A tryptophan, the bulkiest of side chains, sits on a strand of the bacterial bleomycin resistance protein, two places before a histidine. This protein is our target, and the binder is a 74-residue minibinder. All structures and effects on binding described here come from computational prediction, with nothing measured at the bench.

Target sequence: MAEWFARPVLHVTDVAASLRFYVDRLGFTNPWRHEVDGKPLVAQVDRQGCVLILSSQWPEKVGKGLMFISLDVDPDTREAQVEALDALRAEIEASGVSVKDGSWGYRLLVVDDPDGNQLYFNYPNEPA

Starting binder: SPNLTPEESLRILERMVDRAARETDKARAEATLERAKAFANRLYAPGGDELTDDHRSRFLNILIRIHDVKRRPQ

Predicted starting complex, target first:
């Protein structure tokens, strides 16, 4: 039985600048990059099972990404979910990045990257 | 021809990565993958042919494959 996973591609103007954002501000790691003439063209960034590809190959697609990144917490309780999102928000704001709430409150954190790609951090809602 | 088209370059790259993926010697696989990375840069060389969306997607796939082969524990 084959297992599936995704490698979403976020389109960016400047991969080096995006690497500084995702690595230095959002706490991702950079396992590899491909450079042309000393400048990164494509890079992978990873955090806690989230894998993203940053590519400047498509200038016409820059900034049009929207990603839901669901936090999988243990124990999977409402209290742990809220604590994880609050901690993430605090971490990101401490790095100097603006964090917005989604349209229904703080259950959704919205972060724009430098090119306007949107990262929506959430957790699975428990039944009421 | 001594001047490879993007299609010809991509096919060569795909064969290089296929060879590295089948190689059981880690050092030889790594050497082949490093040569593939160096060869790949000709696709973005100044004055080179315009790349189509298909070329760019295949190139990205090749880069992902290179790093997937490198990550294998064997």
């Amino acid at each position: 039985m084959a297992e599936w996973f995704a490698r979403p591609v976020l389109h960016v103007t400047d991969v080096a600048a995006s690497l500084r954002f995702y690595v230095d501000r959002l706490g991702f790691t950079n396992p590899w990059r491909h450079e042309v003439d000393g400048k990164p063209l494509v890079a992978q960034v990873d955090r806690q099972g989230c894998v993203l590809i940053l590519s400047s190959q498509w200038p016409e697609k820059v900034g049009k990404g929207l990603m839901f990144i669901s936090l999988d917490v243990d124990p999977d309780t409402r209290e742990a979910q809220v604590e994880a999102l609050d901690a993430l928000r605090a971490e990101i704001e401490a790095s100097g990045v603006s964090v917005k709430d989604g349209s229904w409150g703080y259950r959704l954190l919205v972060v724009d990257d430098p090119d306007g790609n949107q990262l929506y951090f959430n957790y699975p809602n428990e039944p009421a | 021809s001594p001047n490879l088209t993007p299609e010809e370059s991509l096919r060569i790259l795909e064969r290089m990565v296929d060879r590295a993926a089948r190689e059981t010697d880690k050092a030889r696989a790594e050497a082949t993958l490093e040569r593939a990375k160096a060869f790949a840069n000709r696709l973005y060389a100044p004055g080179g042919d315009e790349l189509t969306d298909d070329h760019r997607s295949r190139f990205l796939n090749i880069l992902i494959r290179i790093h997937d082969v490198k990550r294998r524990p064997q």

The binder meets the site with its second and third helices. On helix 3, L60 lies against target V9, V42, I53 and W58, while L63 rests on target W32, H34 and V42. Helix 2 reaches target H34, V36, L41 and Q57. Each step modifies the current lead, initially this starting binder, and is judged against it. Substitutions always refer to the binder.

Step 1, K37→F + R56→D + R71→S, weakens the modelled interaction. On helix 3, R56 forms a salt bridge with target E60. Aspartate keeps the packing against target Q57 and W58 but loses that bridge and a hydrogen bond to the Q57 backbone. The charge reversal may outweigh the new contact between binder F37 and target H34, though the substitutions cannot be separated.

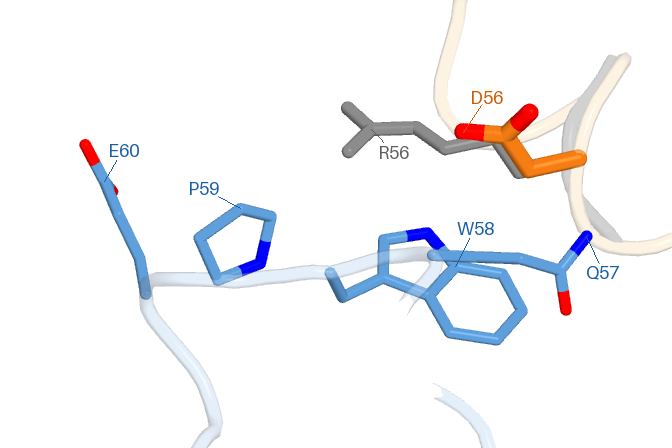
R56→D near target Q57, W58 and E60, with the old side chain gray, the new one orange and target residues blue. Here and below, any dashes link polar atoms that lie close in one sampled model; some don't hold up in repeat predictions, and the text doesn't count them.

Step 2, Y44→E + F59→L + R71→A, leaves the modelled interaction about the same. On helix 2, E44 still lies against target V36 and L41 but lacks tyrosine's hydrogen bond to Q57. On helix 3, L59 gives up the contact with target H34. Removing R71 from beside target R7 may compensate by easing repulsion. The starting binder stays.

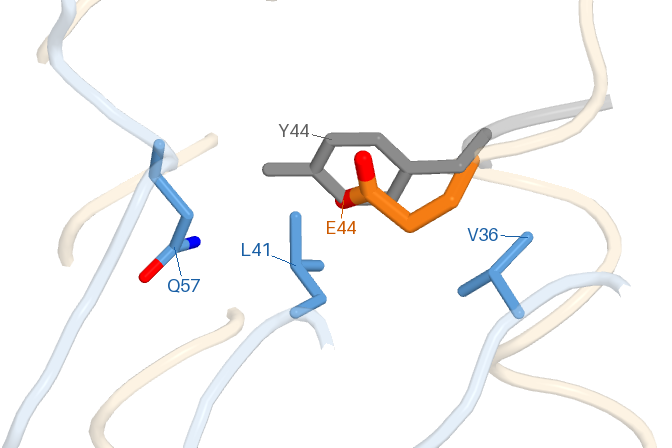
Y44→E beside target V36, L41 and Q57.

Step 3 is H67→Y alone, and the modelled interaction gets stronger. Histidine at this helix 3 position touches only target W32. Tyrosine keeps that contact, reaches target H34, and hydrogen bonds to both H34 and the R33 backbone. A longer aromatic side chain with a hydroxyl at its tip seems well matched to this strand. The variant becomes the current lead.

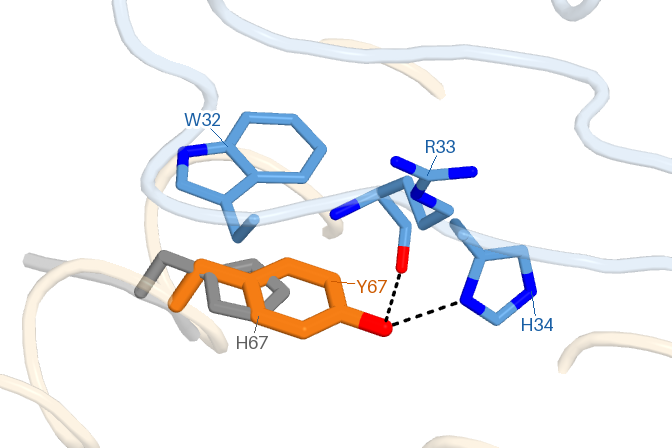
H67→Y with target W32, R33 and H34.

With Y44→D + Y67→W + D68→A in step 4, the modelled interaction gets much weaker. The short D44 makes no lasting contact, and A68 cannot replace the salt bridge from D68 to target R7. W67 leans on target P31 and W32 without tyrosine's hydrogen bonds. Any of these losses could contribute.

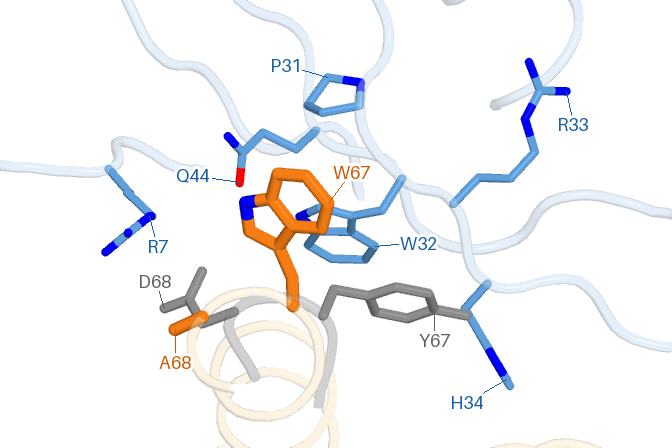
Y67→W and D68→A among target R7, P31, W32, R33 and H34.

Step 5, R56→K + F59→Y + L63→V, strengthens the modelled interaction. F59 only grazes the target in the current lead, whereas Y59 lies against target H34 and L41 and hydrogen bonds to H34. K56 holds target Q57 and W58 without the E60 salt bridge, and the smaller V63 trades target V42 for W32. The added hydroxyl is a plausible cause, but is not isolated. All three helix 3 substitutions carry forward.

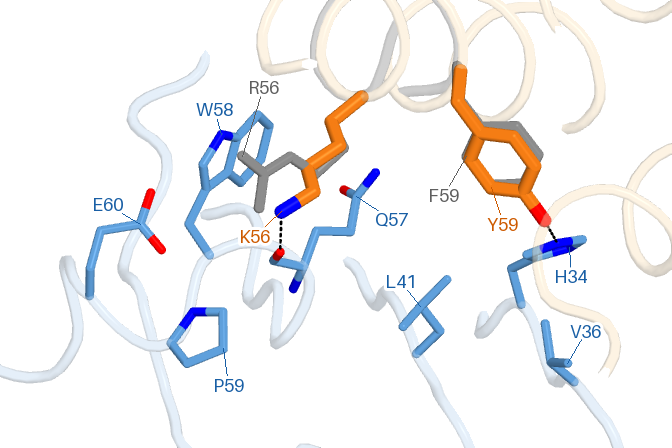
R56→K and F59→Y near target H34, L41, Q57, W58 and E60.

In step 6, V63→M + Y67→R + D68→Y makes the modelled interaction far weaker. M63 has the same partners as valine. R67 retains the hydrogen bond to the target R33 backbone but no longer packs against R33 or H34. Y68 touches target R7 and hydrogen bonds to Q44, at the cost of the salt bridge. The lost ring and charge pair are reasonable suspects.

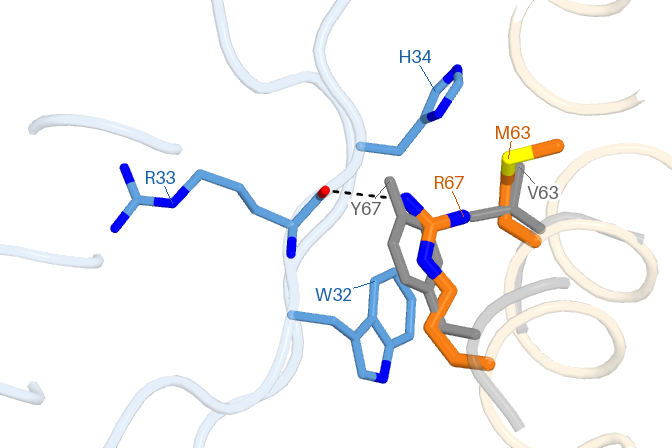
Y67→R and V63→M beside target W32, R33 and H34.

Step 7 applies K56→L + D68→Y, and the modelled interaction weakens sharply. Leucine keeps its own backbone hydrogen bond to target Q57 and still touches W58, but loses the Q57 packing and the bond to that residue's backbone. Y68 finds no stable partner in place of target R7. Both changes remove a charged group from a polar setting, which probably explains the decline.

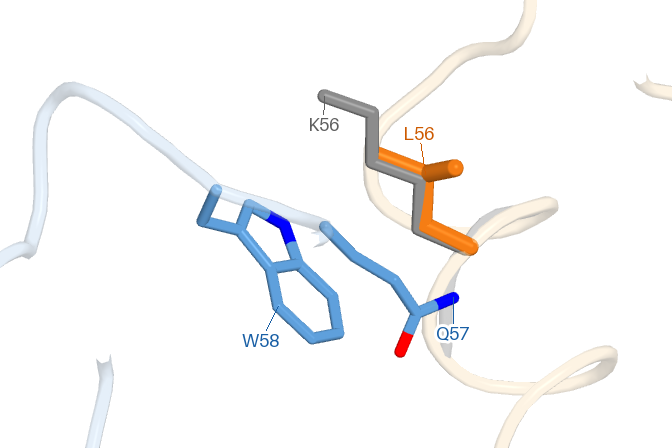
K56→L next to target Q57 and W58.

Step 8, L60→P + D68→E + R71→Q, gives a much weaker modelled interaction. The binder cannot be placed reliably, so its new contacts are unknown. L60 normally meets target V9, V42 and W58 from the middle of helix 3. Proline lacks the backbone NH that a helix needs, and probably disturbs both the helix and this hydrophobic contact.

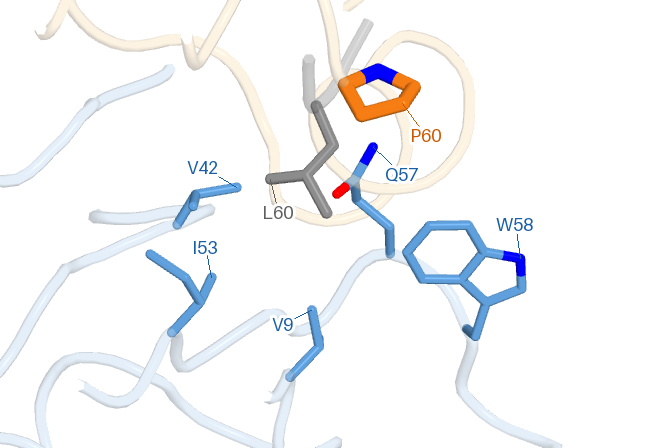
L60→P, laid onto the earlier design's pose, with target V9, V42, I53 and W58.

After N41→S + G47→H in step 9, the modelled interaction is essentially unchanged. On helix 2, serine exchanges asparagine's contact with target V36 for a hydrogen bond to the E35 backbone, perhaps an even trade. Binder position 47, in a loop, has no lasting contact with either residue in place. Neither substitution is kept.

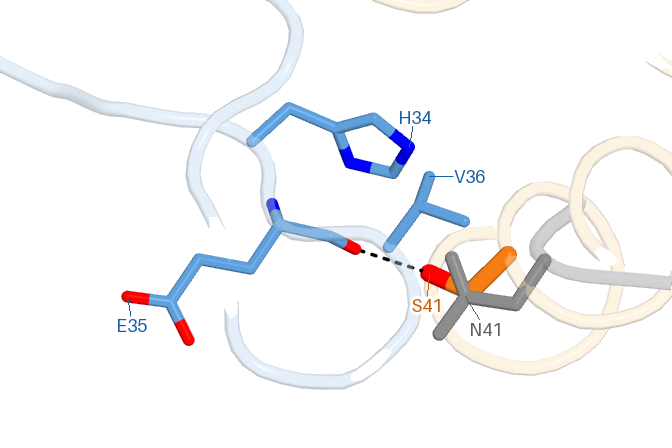
N41→S beside target H34, E35 and V36.

Step 10, K37→I + Y59→E, greatly weakens the modelled interaction. Binder position 37 only brushes target H34 before and after, so attention falls on position 59. Glutamate loses the hydrogen bond to target H34 and the packing against H34 and L41. A polar tip without the ring appears insufficient.

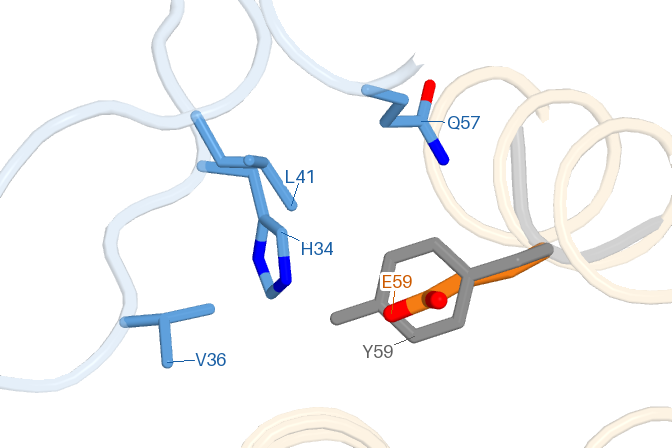
Y59→E among target H34, V36, L41 and Q57.

Step 11 brings A40→M + N41→L + D53→E and a weaker modelled interaction. Yet M40 gains contact with target H34, the new leucine keeps target V36, and E53 adds packing against target W58 and a salt bridge to K61 while remaining near E60. Binder Y67 does lose its contact with target H34, but the contacts offer no clear explanation overall.

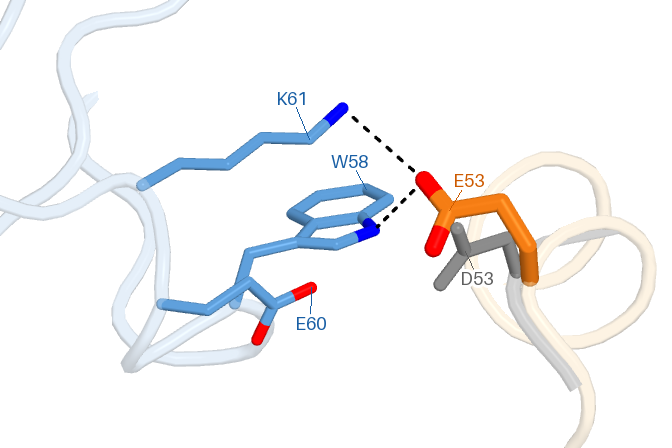
D53→E near target W58, E60 and K61.

In step 12, N41→D + Y67→H, the modelled interaction gets weaker. D41 only skims target V36, where asparagine packs. Returning to histidine at 67 leaves just the target W32 contact, without H34 or the R33 backbone hydrogen bond. This agrees with step 3, read in reverse.

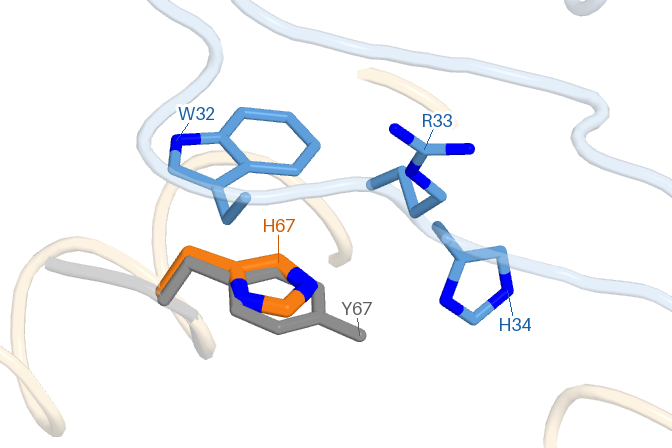
Y67→H with target W32, R33 and H34.

Y67→D, alone in step 13, weakens the modelled interaction. Aspartate touches target W32 and even hydrogen bonds to it, but loses R33 and H34, while binder R71 slips off target P31. One local hydrogen bond apparently cannot replace a ring that spans neighbouring strand residues.

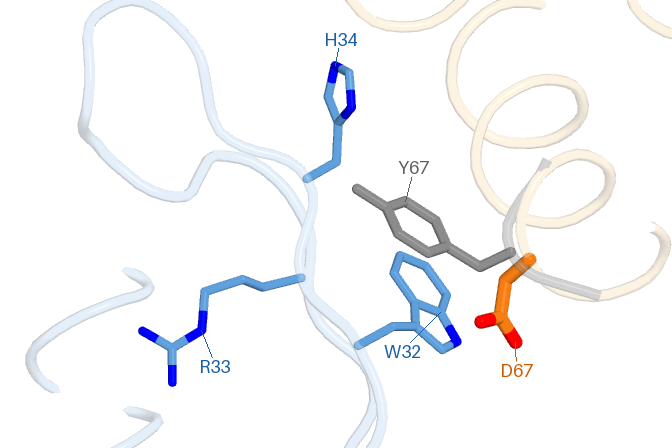
Y67→D beside target W32, R33 and H34.

Step 14 combines N41→S + P46→A, and the modelled interaction grows stronger. S41 again hydrogen bonds to the target E35 backbone, and binder Y44 again packs against target Q57 instead of hydrogen bonding to it. P46 grazes target D37, while A46 has no regular partner. Since the same serine brings no gain in step 9, alanine may help by suiting helix 2 better than proline, though the contacts cannot show this. Both substitutions enter the current lead.

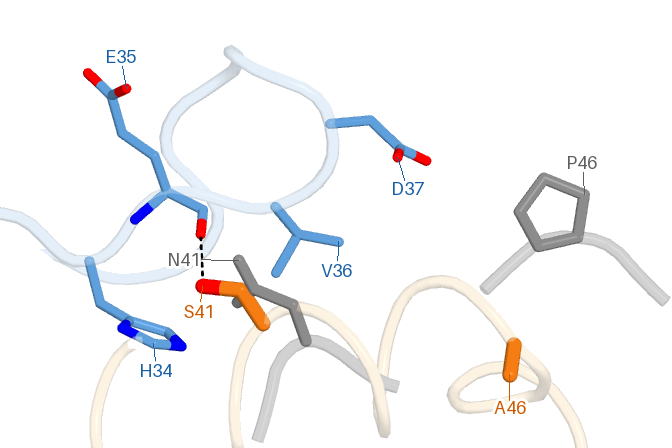
N41→S and P46→A near target H34, E35, V36 and D37.

With E30→D in step 15, the modelled interaction holds about level. This helix 2 position makes no sustained target contact in either form, and shortening the side chain preserves its charge. The current lead keeps E30.

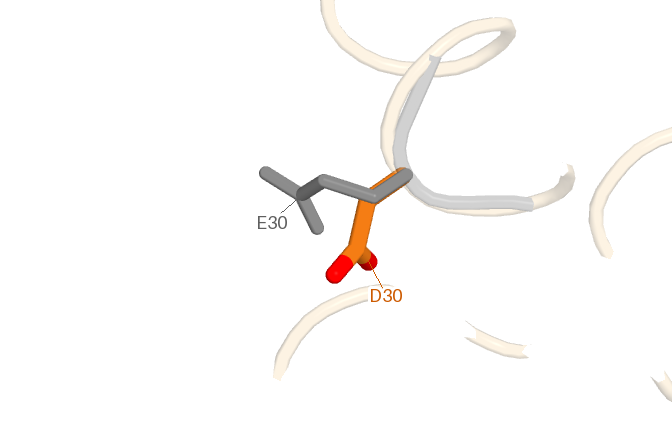
E30→D, with no target residue close enough to be drawn.

Step 16 is V63→H, and the modelled interaction becomes far weaker. Histidine retains target W32 and H34 and adds V42, but its helix neighbours suffer. Binder I64 loses target W32, and Y67 loses target H34 and the R33 backbone hydrogen bond. A rigid, polar ring here seems to displace the side chains around it, so a residue can gain contacts while the interface deteriorates.

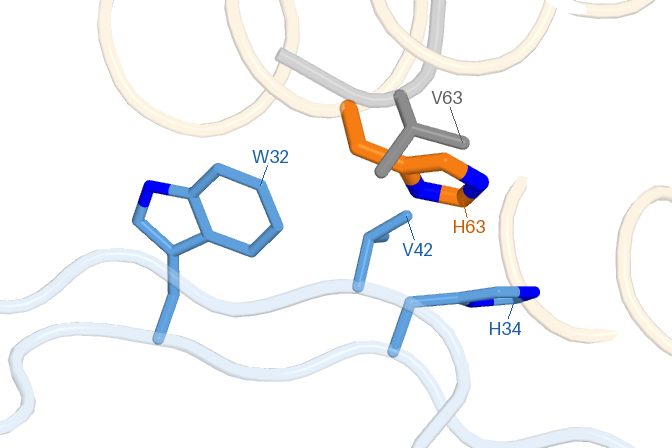
V63→H among target W32, H34 and V42.

Step 17, Y59→R + Y67→N + D68→E, weakens the modelled interaction severely. R59 leaves target H34 to hydrogen bond with Q57, and N67 touches only target W32. E68 preserves the salt bridge with target R7, which points to the loss of the two tyrosines as the likelier cause.

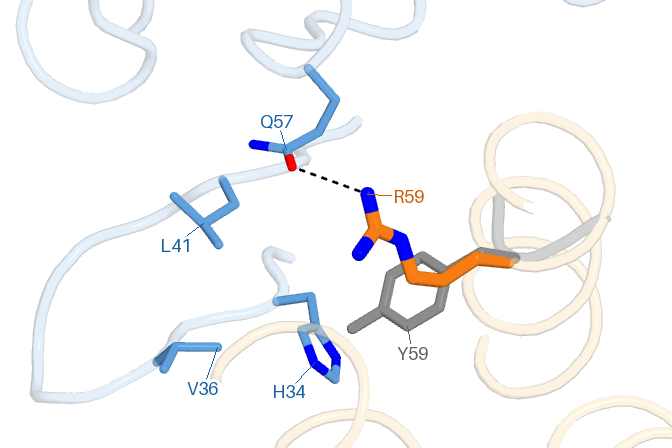
Y59→R near target H34, V36, L41 and Q57.

For D53→E + Y67→L in step 18, the result is a weaker modelled interaction. Leucine still covers target W32 and H34 but has no hydroxyl to offer the R33 backbone. E53 again pairs with target K61 while staying near the negative E60. The missing hydrogen bond may be responsible, although E53 also accompanies the decline in step 11.

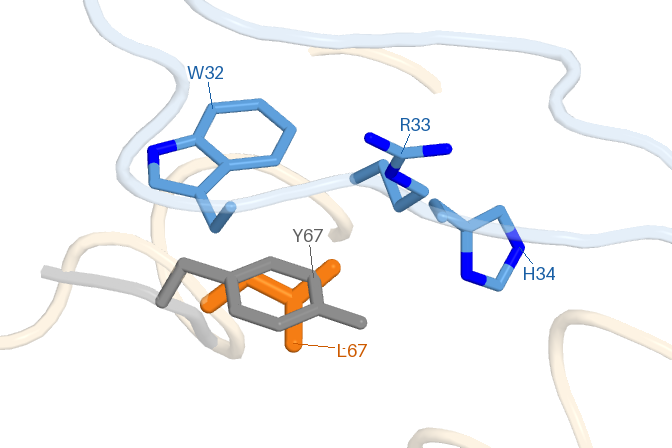
Y67→L with target W32, R33 and H34.

Step 19, S41→D + Y59→F + Y67→H, leaves the modelled interaction much weaker. Each substitution removes a hydrogen bond, to the target's E35 backbone, H34 and R33 backbone respectively. F59 is left with only glancing contacts, suggesting that tyrosine's hydroxyl helps seat the ring.

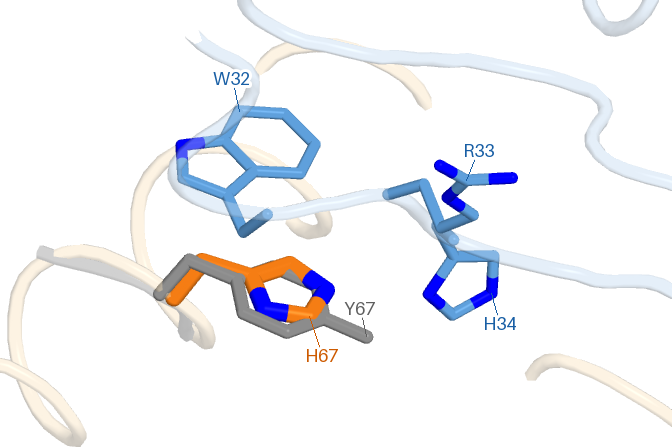
Y67→H next to target W32, R33 and H34.

The best design overall is that of step 14, carrying N41→S + P46→A + R56→K + F59→Y + L63→V + H67→Y. Its modelled interaction is far stronger than the starting binder's, and its interface is predicted with confidence.

Final binder: SPNLTPEESLRILERMVDRAARETDKARAEATLERAKAFASRLYAAGGDELTDDHKSRYLNIVIRIYDVKRRPQ

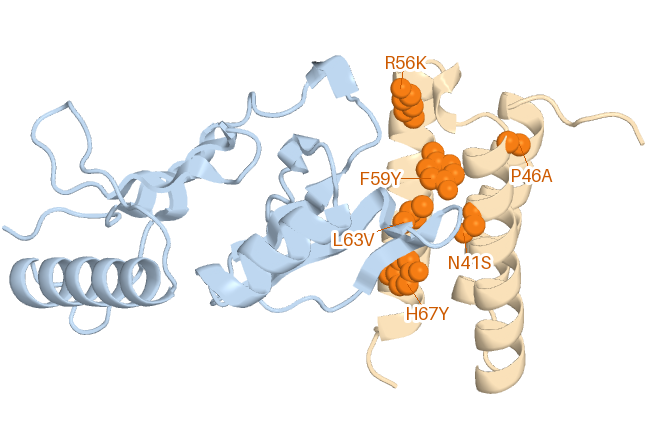
The whole final complex, with the target pale blue, the binder pale orange and side chains that differ from the start as orange spheres.

The predictions favor a binder that lays helix 3 against target W32, R33 and H34, combining ring packing with hydrogen bonds. Tyrosine at binder position 67 has the clearest support, and tyrosine at 59 appears to complement it on target H34. Between them, the preferred arrangement is aliphatic: L60 against target V9, V42 and W58, a compact valine at 63, and I64 beside it. Polar contacts flank this center, with a long, positive side chain at 56 for target Q57 and W58, and an acid at 68 for target R7, although the evidence for both comes from combined substitutions. On helix 2, S41 and A46 are favored together, while Y44 covers target V36 and L41.

The predictions argue against histidine at 63, proline at 60, stripping the charge from 56 and 68, and replacing either tyrosine on helix 3. They also caution against adding contacts at the expense of binder Y67's hold on the target strand.